Reading the interface between a minibinder and CyaY

The starting design is a helical minibinder of 87 residues that lies across a beta sheet of its target, the iron-sulfur cluster assembly protein CyaY from Rhodospirillaceae. All structures and binding outcomes here are predictions, with no measurements behind them.

Target sequence: MTMDLSRFNTLADDTIEAIADKVDDLLGDKIDADLQGGILTMTIGGGGGQYVVNKNGPMRQVWLASPVSGAWHFEWDESGHWLSTREPKLALDAILAQELNDRFGVTVAF

Starting design: SAEEYAGLSAEELMRRFEAALAGEASLETIAALGHAFARKIARAYGVSPADFDSIFERAKSLVDEDTREVLENIHLQIKVLHDNLNR

Predicted starting complex, target first:
């Protein structure tokens, strides 16, 4: 089922902006969050690697590169979540929250 | 899916990727092949980021705008994953 591109862009942009804002608010002293051209780069201090979140419009997907868990691709689910296209079926916000909470010992929710 | 291609050699993945770009392969197939190829090359052969950049730049010049956007995103994701592995 192919979502309208304009609707996809709105949902994806809102998601990515919310992630950037939350990371800045709660982890800004440990992570440099830079959102430019629709690409969110979150650089962890001390050589901790980078998270990158970007859009793939033609596929209607949001993509994550994680320094912990690798590559994930997500599609918007009718439940209101960006769900992974591969197993295990995980939500984008759940993956990020779990990995950041594990790394920094703080409760982050997106 | 990239799992479908995990058993192929880097050389075979390259040929299939180039053939998919030349044919009418779906964007999903192109994405899966690109990711499988990059993982195989980066781990097995120590291919530098410059080699990947050259391959992707040539591919981007040969395809339509939608396919080019997909390749740009594959290219970006592969570079980030590679940099994370070598940090």
């Amino acid at each position: 089922m192919t979502m309208d591109l304009s609707r996809f862009n709105t949902l994806a942009d809102d998601t990515i902006e919310a992630i950037a804002d939350k990371v800045d608010d709660l982890l800004g002293d440990k992570i440099d969050a830079d959102l430019q051209g629709g690409i969110l780069t979150m650089t962890i201090g001390g050589g901790g690697g980078q998270y990158v979140v970007n859009k793939n419009g033609p596929m209607r997907q949001v993509w994550l590169a994680s320094p912990v868990s690798g590559a994930w691709h997500f599609e918007w689910d009718e439940s209101g979540h960006w769900l992974s296209t591969r197993e295990p079926k995980l939500a984008l916000d759940a993956i990020l929250a779990q990995e950041l909470n594990d790394r920094f010992g703080v409760t982050v929710a997106f | 899916s990239a799992e479908e291609y995990a058993g192929l050699s880097a050389e075979e993945l390259m040929r299939r990727f180039e053939a998919a770009l030349a044919g009418e392969a779906s964007l999903e197939t192109i994405a899966a092949l690109g990711h499988a190829f990059a993982r195989k090359i980066a781990r097995a052969y120590g291919v530098s980021p410059a080699d990947f950049d050259s391959i992707f730049e040539r591919a981007k010049s040969l395809v339509d705008e939608d396919t080019r956007e997909v390749l740009e995103n594959i290219h970006l994701q592969i570079k980030v994953l590679h940099d994370n592995l070598n940090r």

The binder's fifth helix supplies most of the interface. Near its beginning, Asp66, Glu69 and Val70 gather around target Pro58. In the middle, Asn73 and Gln77 hydrogen-bond to the sheet among the nonpolar Ile74, Leu76, Val80 and Leu81. At the far end, Asn84 and the terminal Arg87 bond to the target backbone. From the third helix, Leu27 meets target Pro58 and His35 meets target His73. Each step is compared with the current lead, the best design so far.

In step 1, if the binder is mutated from Met14 to Lys and Asn73 to Asp, it is predicted to bind more strongly. Position 14 has no lasting target contact either way. Asp73 keeps the hydrogen bond to target Asn54 and trades the bond to the Lys55 backbone for one to Asn56, whose amide can donate to a carboxylate. Binder His35 also gains a bond to the backbone of target Ala71. Neither mutation can be credited alone, and both pass into the current lead.

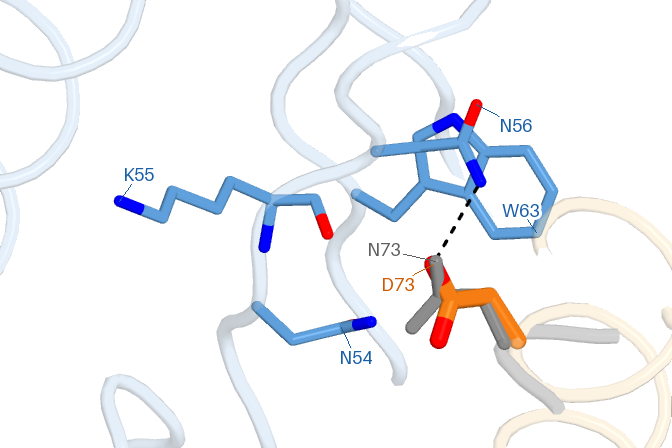
Asn73 to Asp near target Asn54, Lys55, Asn56 and Trp63, with the old side chain gray, the new one orange and target residues blue. Throughout, dashed lines are the polar contacts of just the one model drawn; only those that persist from model to model count as bonds in the text.

In step 2, the variant with Asp66 to Ser and Arg87 to Phe loses much of its predicted affinity. The shorter Ser66 only grazes target Pro58. Phe87 rests on target Gly49, but its ring cannot replace arginine's hydrogen bond to the Gly47 backbone. Both ends of the interface plausibly loosen.

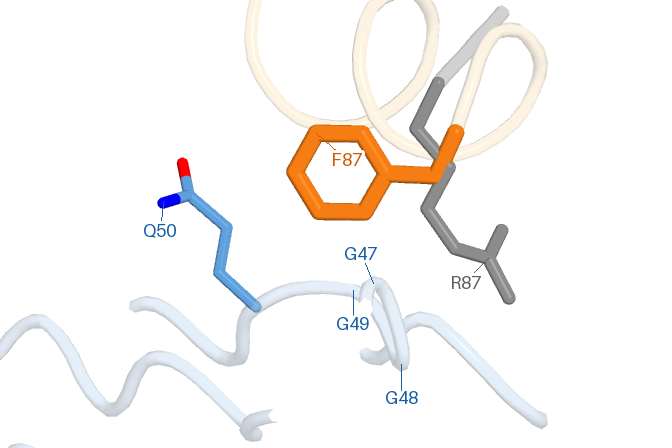
Arg87 to Phe beside target Gly47, Gly48, Gly49 and Gln50.

Step 3, Ala42 to Glu with Asn84 to Met, gives a binder expected to be far looser than the current lead. Ala42 only brushes target Gly70, whereas Asn84 bonds to the Gln50 backbone and lies against Pro67. Methionine lacks the amide for that bond, but the variant cannot be placed reliably, so its contacts are unknown.

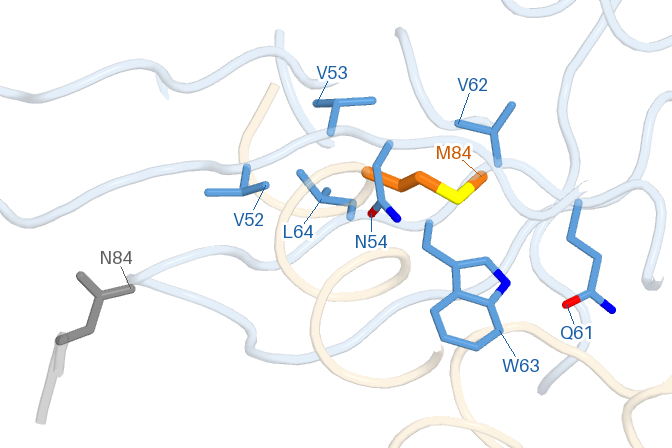
Asn84 to Met, with the variant overlaid on the earlier pose and target Val52, Asn54, Gln61 and Trp63 among the residues drawn.

In step 4, Ala38 to Tyr with Arg87 to Gly strongly disfavors modelled binding. Despite its size, Tyr38 loses even alanine's faint contact with target Ala71. Gly87 has no side chain and lets go of target Gly47, Gly48 and Gly49. That loss is a likely cause, though the tyrosine may contribute.

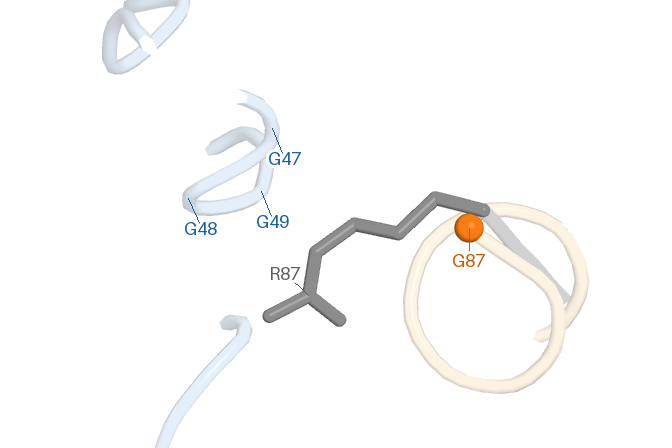
Arg87 to Gly beside target Gly47, Gly48 and Gly49.

The step 5 substitutions, Leu27 to Tyr and Leu76 to Val, greatly reduce predicted affinity. Tyr27 still meets target Pro58 and Met59, and Val76 still meets Ile39, so the direct contacts explain little. Binder His35 loses its bond to target Ala71 while new bonds form to target Asn54, suggesting that the changed side-chain sizes shift how the helices sit.

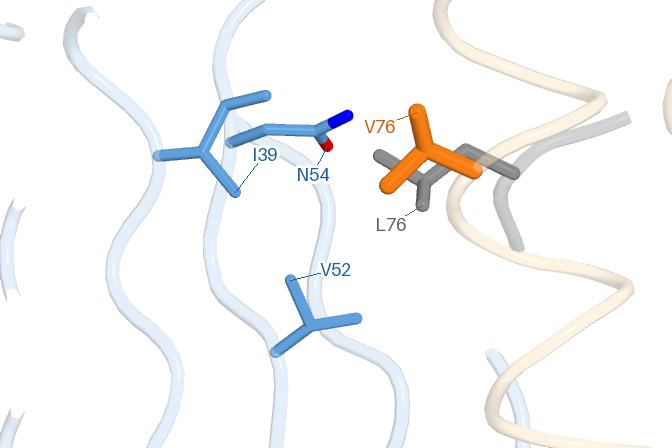
Leu76 to Val near target Ile39, Val52 and Asn54.

In step 6, if we mutate His35 to Ala and Arg87 to Leu, the binder is expected to hold much less strongly. In the current lead, His35 bonds to target Ala71 and lies against Trp72, His73 and Arg86, a patch that alanine scarcely reaches. Leu87 retains only target Gly49. Both mutations remove a hydrogen bond to the target backbone, which may explain the drop.

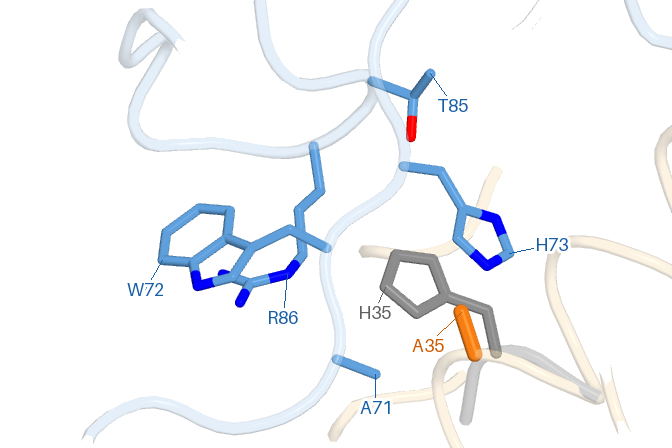
His35 to Ala near target Ala71, Trp72, His73 and Arg86.

The step 7 variant, Gln77 to Phe with Leu81 to Tyr, suffers a large loss of computed affinity. Gln77 hydrogen-bonds to target His73 and the Leu64 backbone. Phe77 lies against target Trp63, Leu64 and Ala65 but makes neither bond. Tyr81 keeps target Ala71 while losing Ala65 and Gly70. The rings probably fit less closely and leave polar groups without partners.

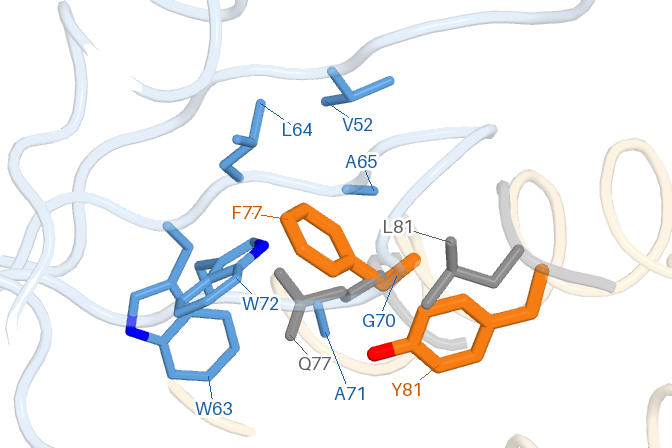
Gln77 to Phe and Leu81 to Tyr near target Trp63, Leu64, Ala65, Gly70 and Ala71.

Step 8, His35 to Leu with Gln77 to Tyr, is predicted to bind far more loosely than the current lead. Leu35 keeps only target His73. Tyr77 spreads across the sheet and bonds to the backbone of target Leu64 and Trp72, but loses the bond to His73. Binder Arg87 also loses its bond to target Gly47. A large ring can look well connected while perhaps unsettling the rest of the interface.

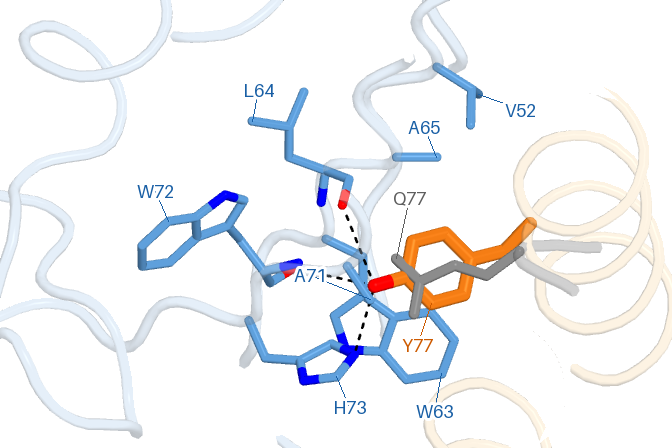
Gln77 to Tyr near target Trp63, Leu64, Trp72 and His73.

In step 9, His35 to Gln and Asp73 to Asn, both within the binding region, disfavor predicted binding. Gln35 bonds to target His73 but gives up Ala71, Trp72 and Arg86, while Asn73 recovers its original contacts. The narrower footprint at position 35 may be responsible, though the pair does not isolate it.

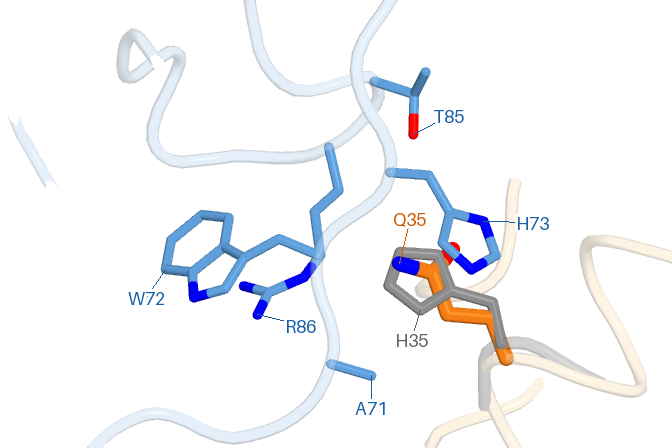
His35 to Gln near target Ala71, Trp72, His73 and Arg86.

In step 10, the substitutions Glu28 to Asp and Asn84 to Met sharply reduce expected affinity. Glu28 only skims target Met59, and the variant has no trustworthy placement. Met84 has now given this result with two different partners, which points toward the loss of asparagine's bond to target Gln50 without proving it.

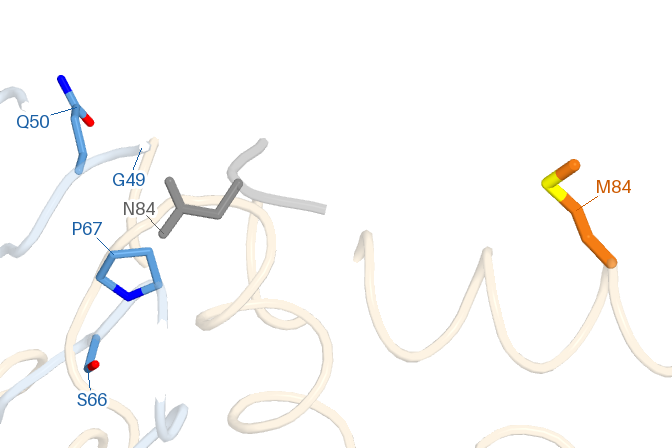
Asn84 to Met, with the variant overlaid on the earlier pose, near target Gly49, Gln50, Ser66 and Pro67.

In step 11, if the binder takes Ala31 to Tyr and Gln77 to Val, it is predicted to bind far less strongly. Again the placement is too uncertain to read. Tyrosine may crowd the spot where Ala31 meets target Met59, and valine's side chain cannot make glutamine's hydrogen bonds. The step 1 design remains the current lead.

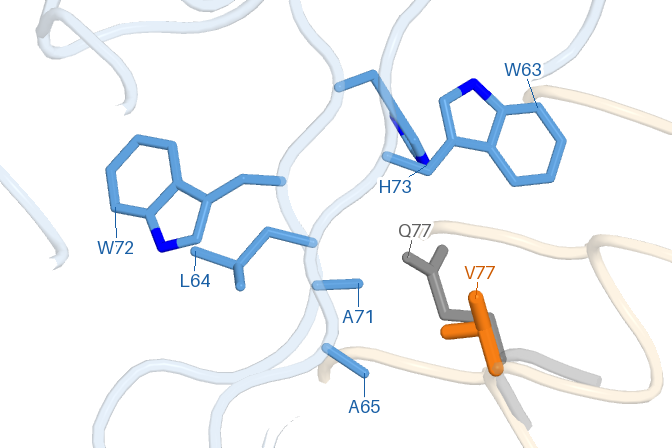
Gln77 to Val, with the variant overlaid on the earlier pose, near target Trp63, Leu64, Ala71 and His73.

The step 12 variant, Ser54 to Ala with Asp73 to Asn, gains predicted affinity. Asn73 again bonds to the backbone of target Lys55, and binder Glu69 regains its bond to target Gly57, although His35 releases target Ala71 and Trp72. Binder position 54 makes no stable target contact, but alanine may steady the fourth helix. Both Asp73 and Asn73 have now accompanied gains, so neither is clearly superior. The current lead now carries Lys14, Ala54 and the restored Asn73.

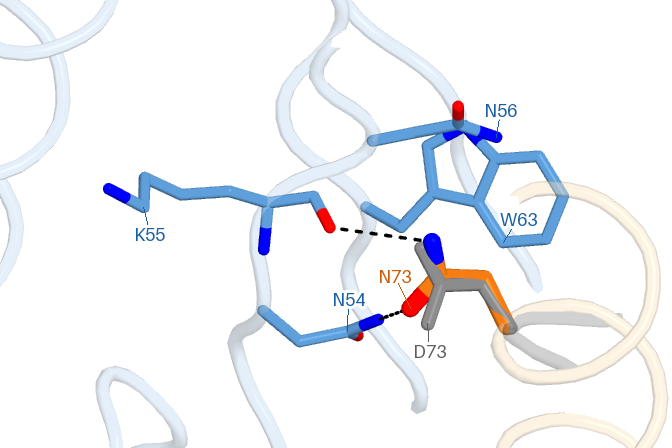
Asp73 to Asn near target Asn54, Lys55, Asn56 and Trp63.

Step 13, Leu27 to Ile with Gln77 to Glu, is modelled as far looser than the current lead. Ile27 loses target Met59 and hardly reaches Pro58. Glu77 keeps the bond to target His73 but loses the one to the Leu64 backbone. Glutamate has glutamine's shape without its amide donor, and partly burying its charge may add a further cost.

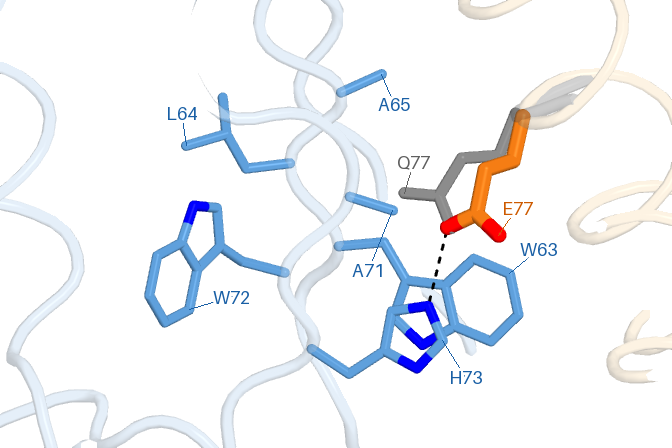
Gln77 to Glu near target Trp63, Leu64, Ala71 and His73.

In step 14, Gly34 to Val with Ile74 to Val heavily disfavors computed binding. Val34 gains a glancing contact with target His73, and Val74 still meets Trp63, so the contacts do not account for so large a loss. Crowding at position 34 or thinner coverage of the tryptophan are possibilities.

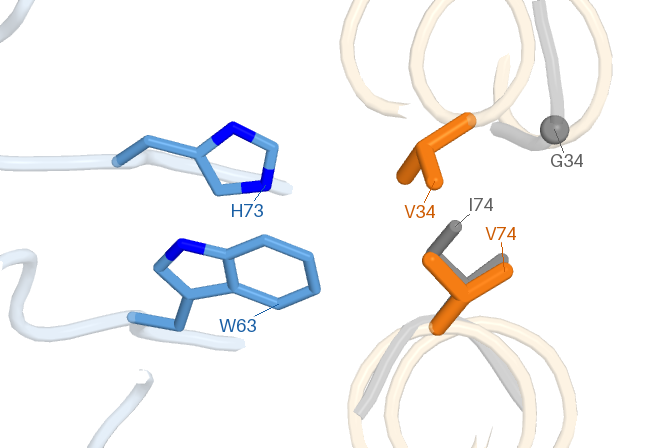
Ile74 to Val and Gly34 to Val near target Trp63 and His73.

The step 15 substitutions, Val63 to Ser and His82 to Met, enhance predicted affinity. Neither position holds a target contact before or after, yet the interface changes. Binder Leu27 and Ala31 leave the target's Pro58 and Met59 patch, while binder Tyr45 meets target Gly70, Val47 meets Arg86, and Asp51 bonds to His73. The effect seems indirect, perhaps a rearrangement of the helical bundle. Both mutations join the current lead.

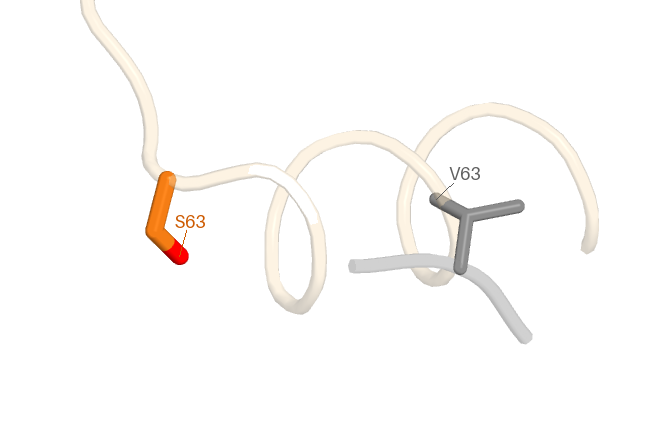
Val63 to Ser, with the old binder overlaid on the new pose and no target residue near enough to draw.

In step 16, if we mutate Tyr45 to Phe and Glu69 to Ile, the binder is expected to bind about as strongly. Phe45 adds target Pro67 and Val68 to its contact with Gly70, and Ile69 rests on Pro58 as glutamate does. The added nonpolar contact brings no clear net benefit, and neither mutation is kept.

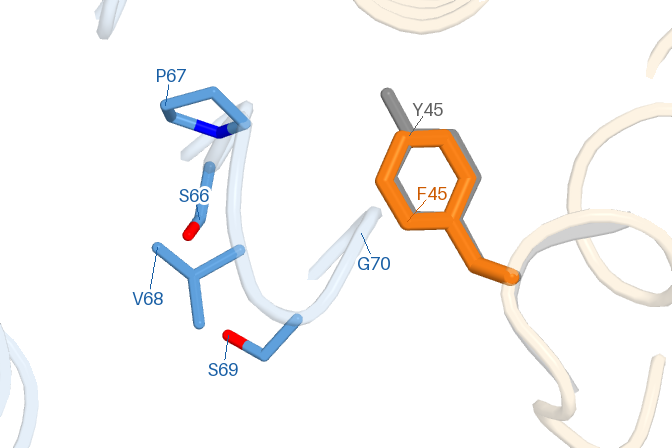
Tyr45 to Phe near target Pro67, Val68 and Gly70.

The best design is that of step 15, which carries Met14 to Lys, Ser54 to Ala, Val63 to Ser and His82 to Met. It is predicted to bind far better than the start, with a confidently modelled interface.

Final design: SAEEYAGLSAEELKRRFEAALAGEASLETIAALGHAFARKIARAYGVSPADFDAIFERAKSLSDEDTREVLENIHLQIKVLMDNLNR

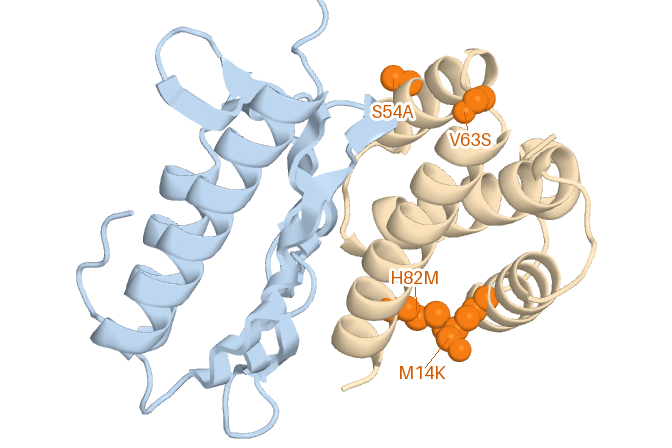
The final complex, with the target pale blue, the binder pale orange and side chains that differ from the start as orange spheres.

Against this target, the predictions favor a helix that combines hydrogen bonds to the target backbone with close nonpolar packing. Binder Gln77 bonds to target Leu64 and also His73, Asn84 to Gln50, and Arg87 to Gly47 and Gly48, while position 73 accepts a small polar Asn or Asp. Aliphatic side chains fill the spaces between: binder Val70 on target Pro58 and Met59, Ile74 on Trp63, Leu76 on Ile39, and Val80 and Leu81 around Ala65. In the final pose the fourth helix adds support, with binder Asp51 bonding to target His73 and Thr85, Phe52 and Ile55 against His73, and Arg58 forming a salt bridge with Glu75, although no step tests these residues.

With the caution that every mutation comes paired, the predictions argue against replacing Gln77 with an aromatic, branched or acidic residue, removing the donors at 84 and 87, or shortening 74 and 76. They favor keeping this binding face intact and seeking gains at positions that do not themselves touch the target.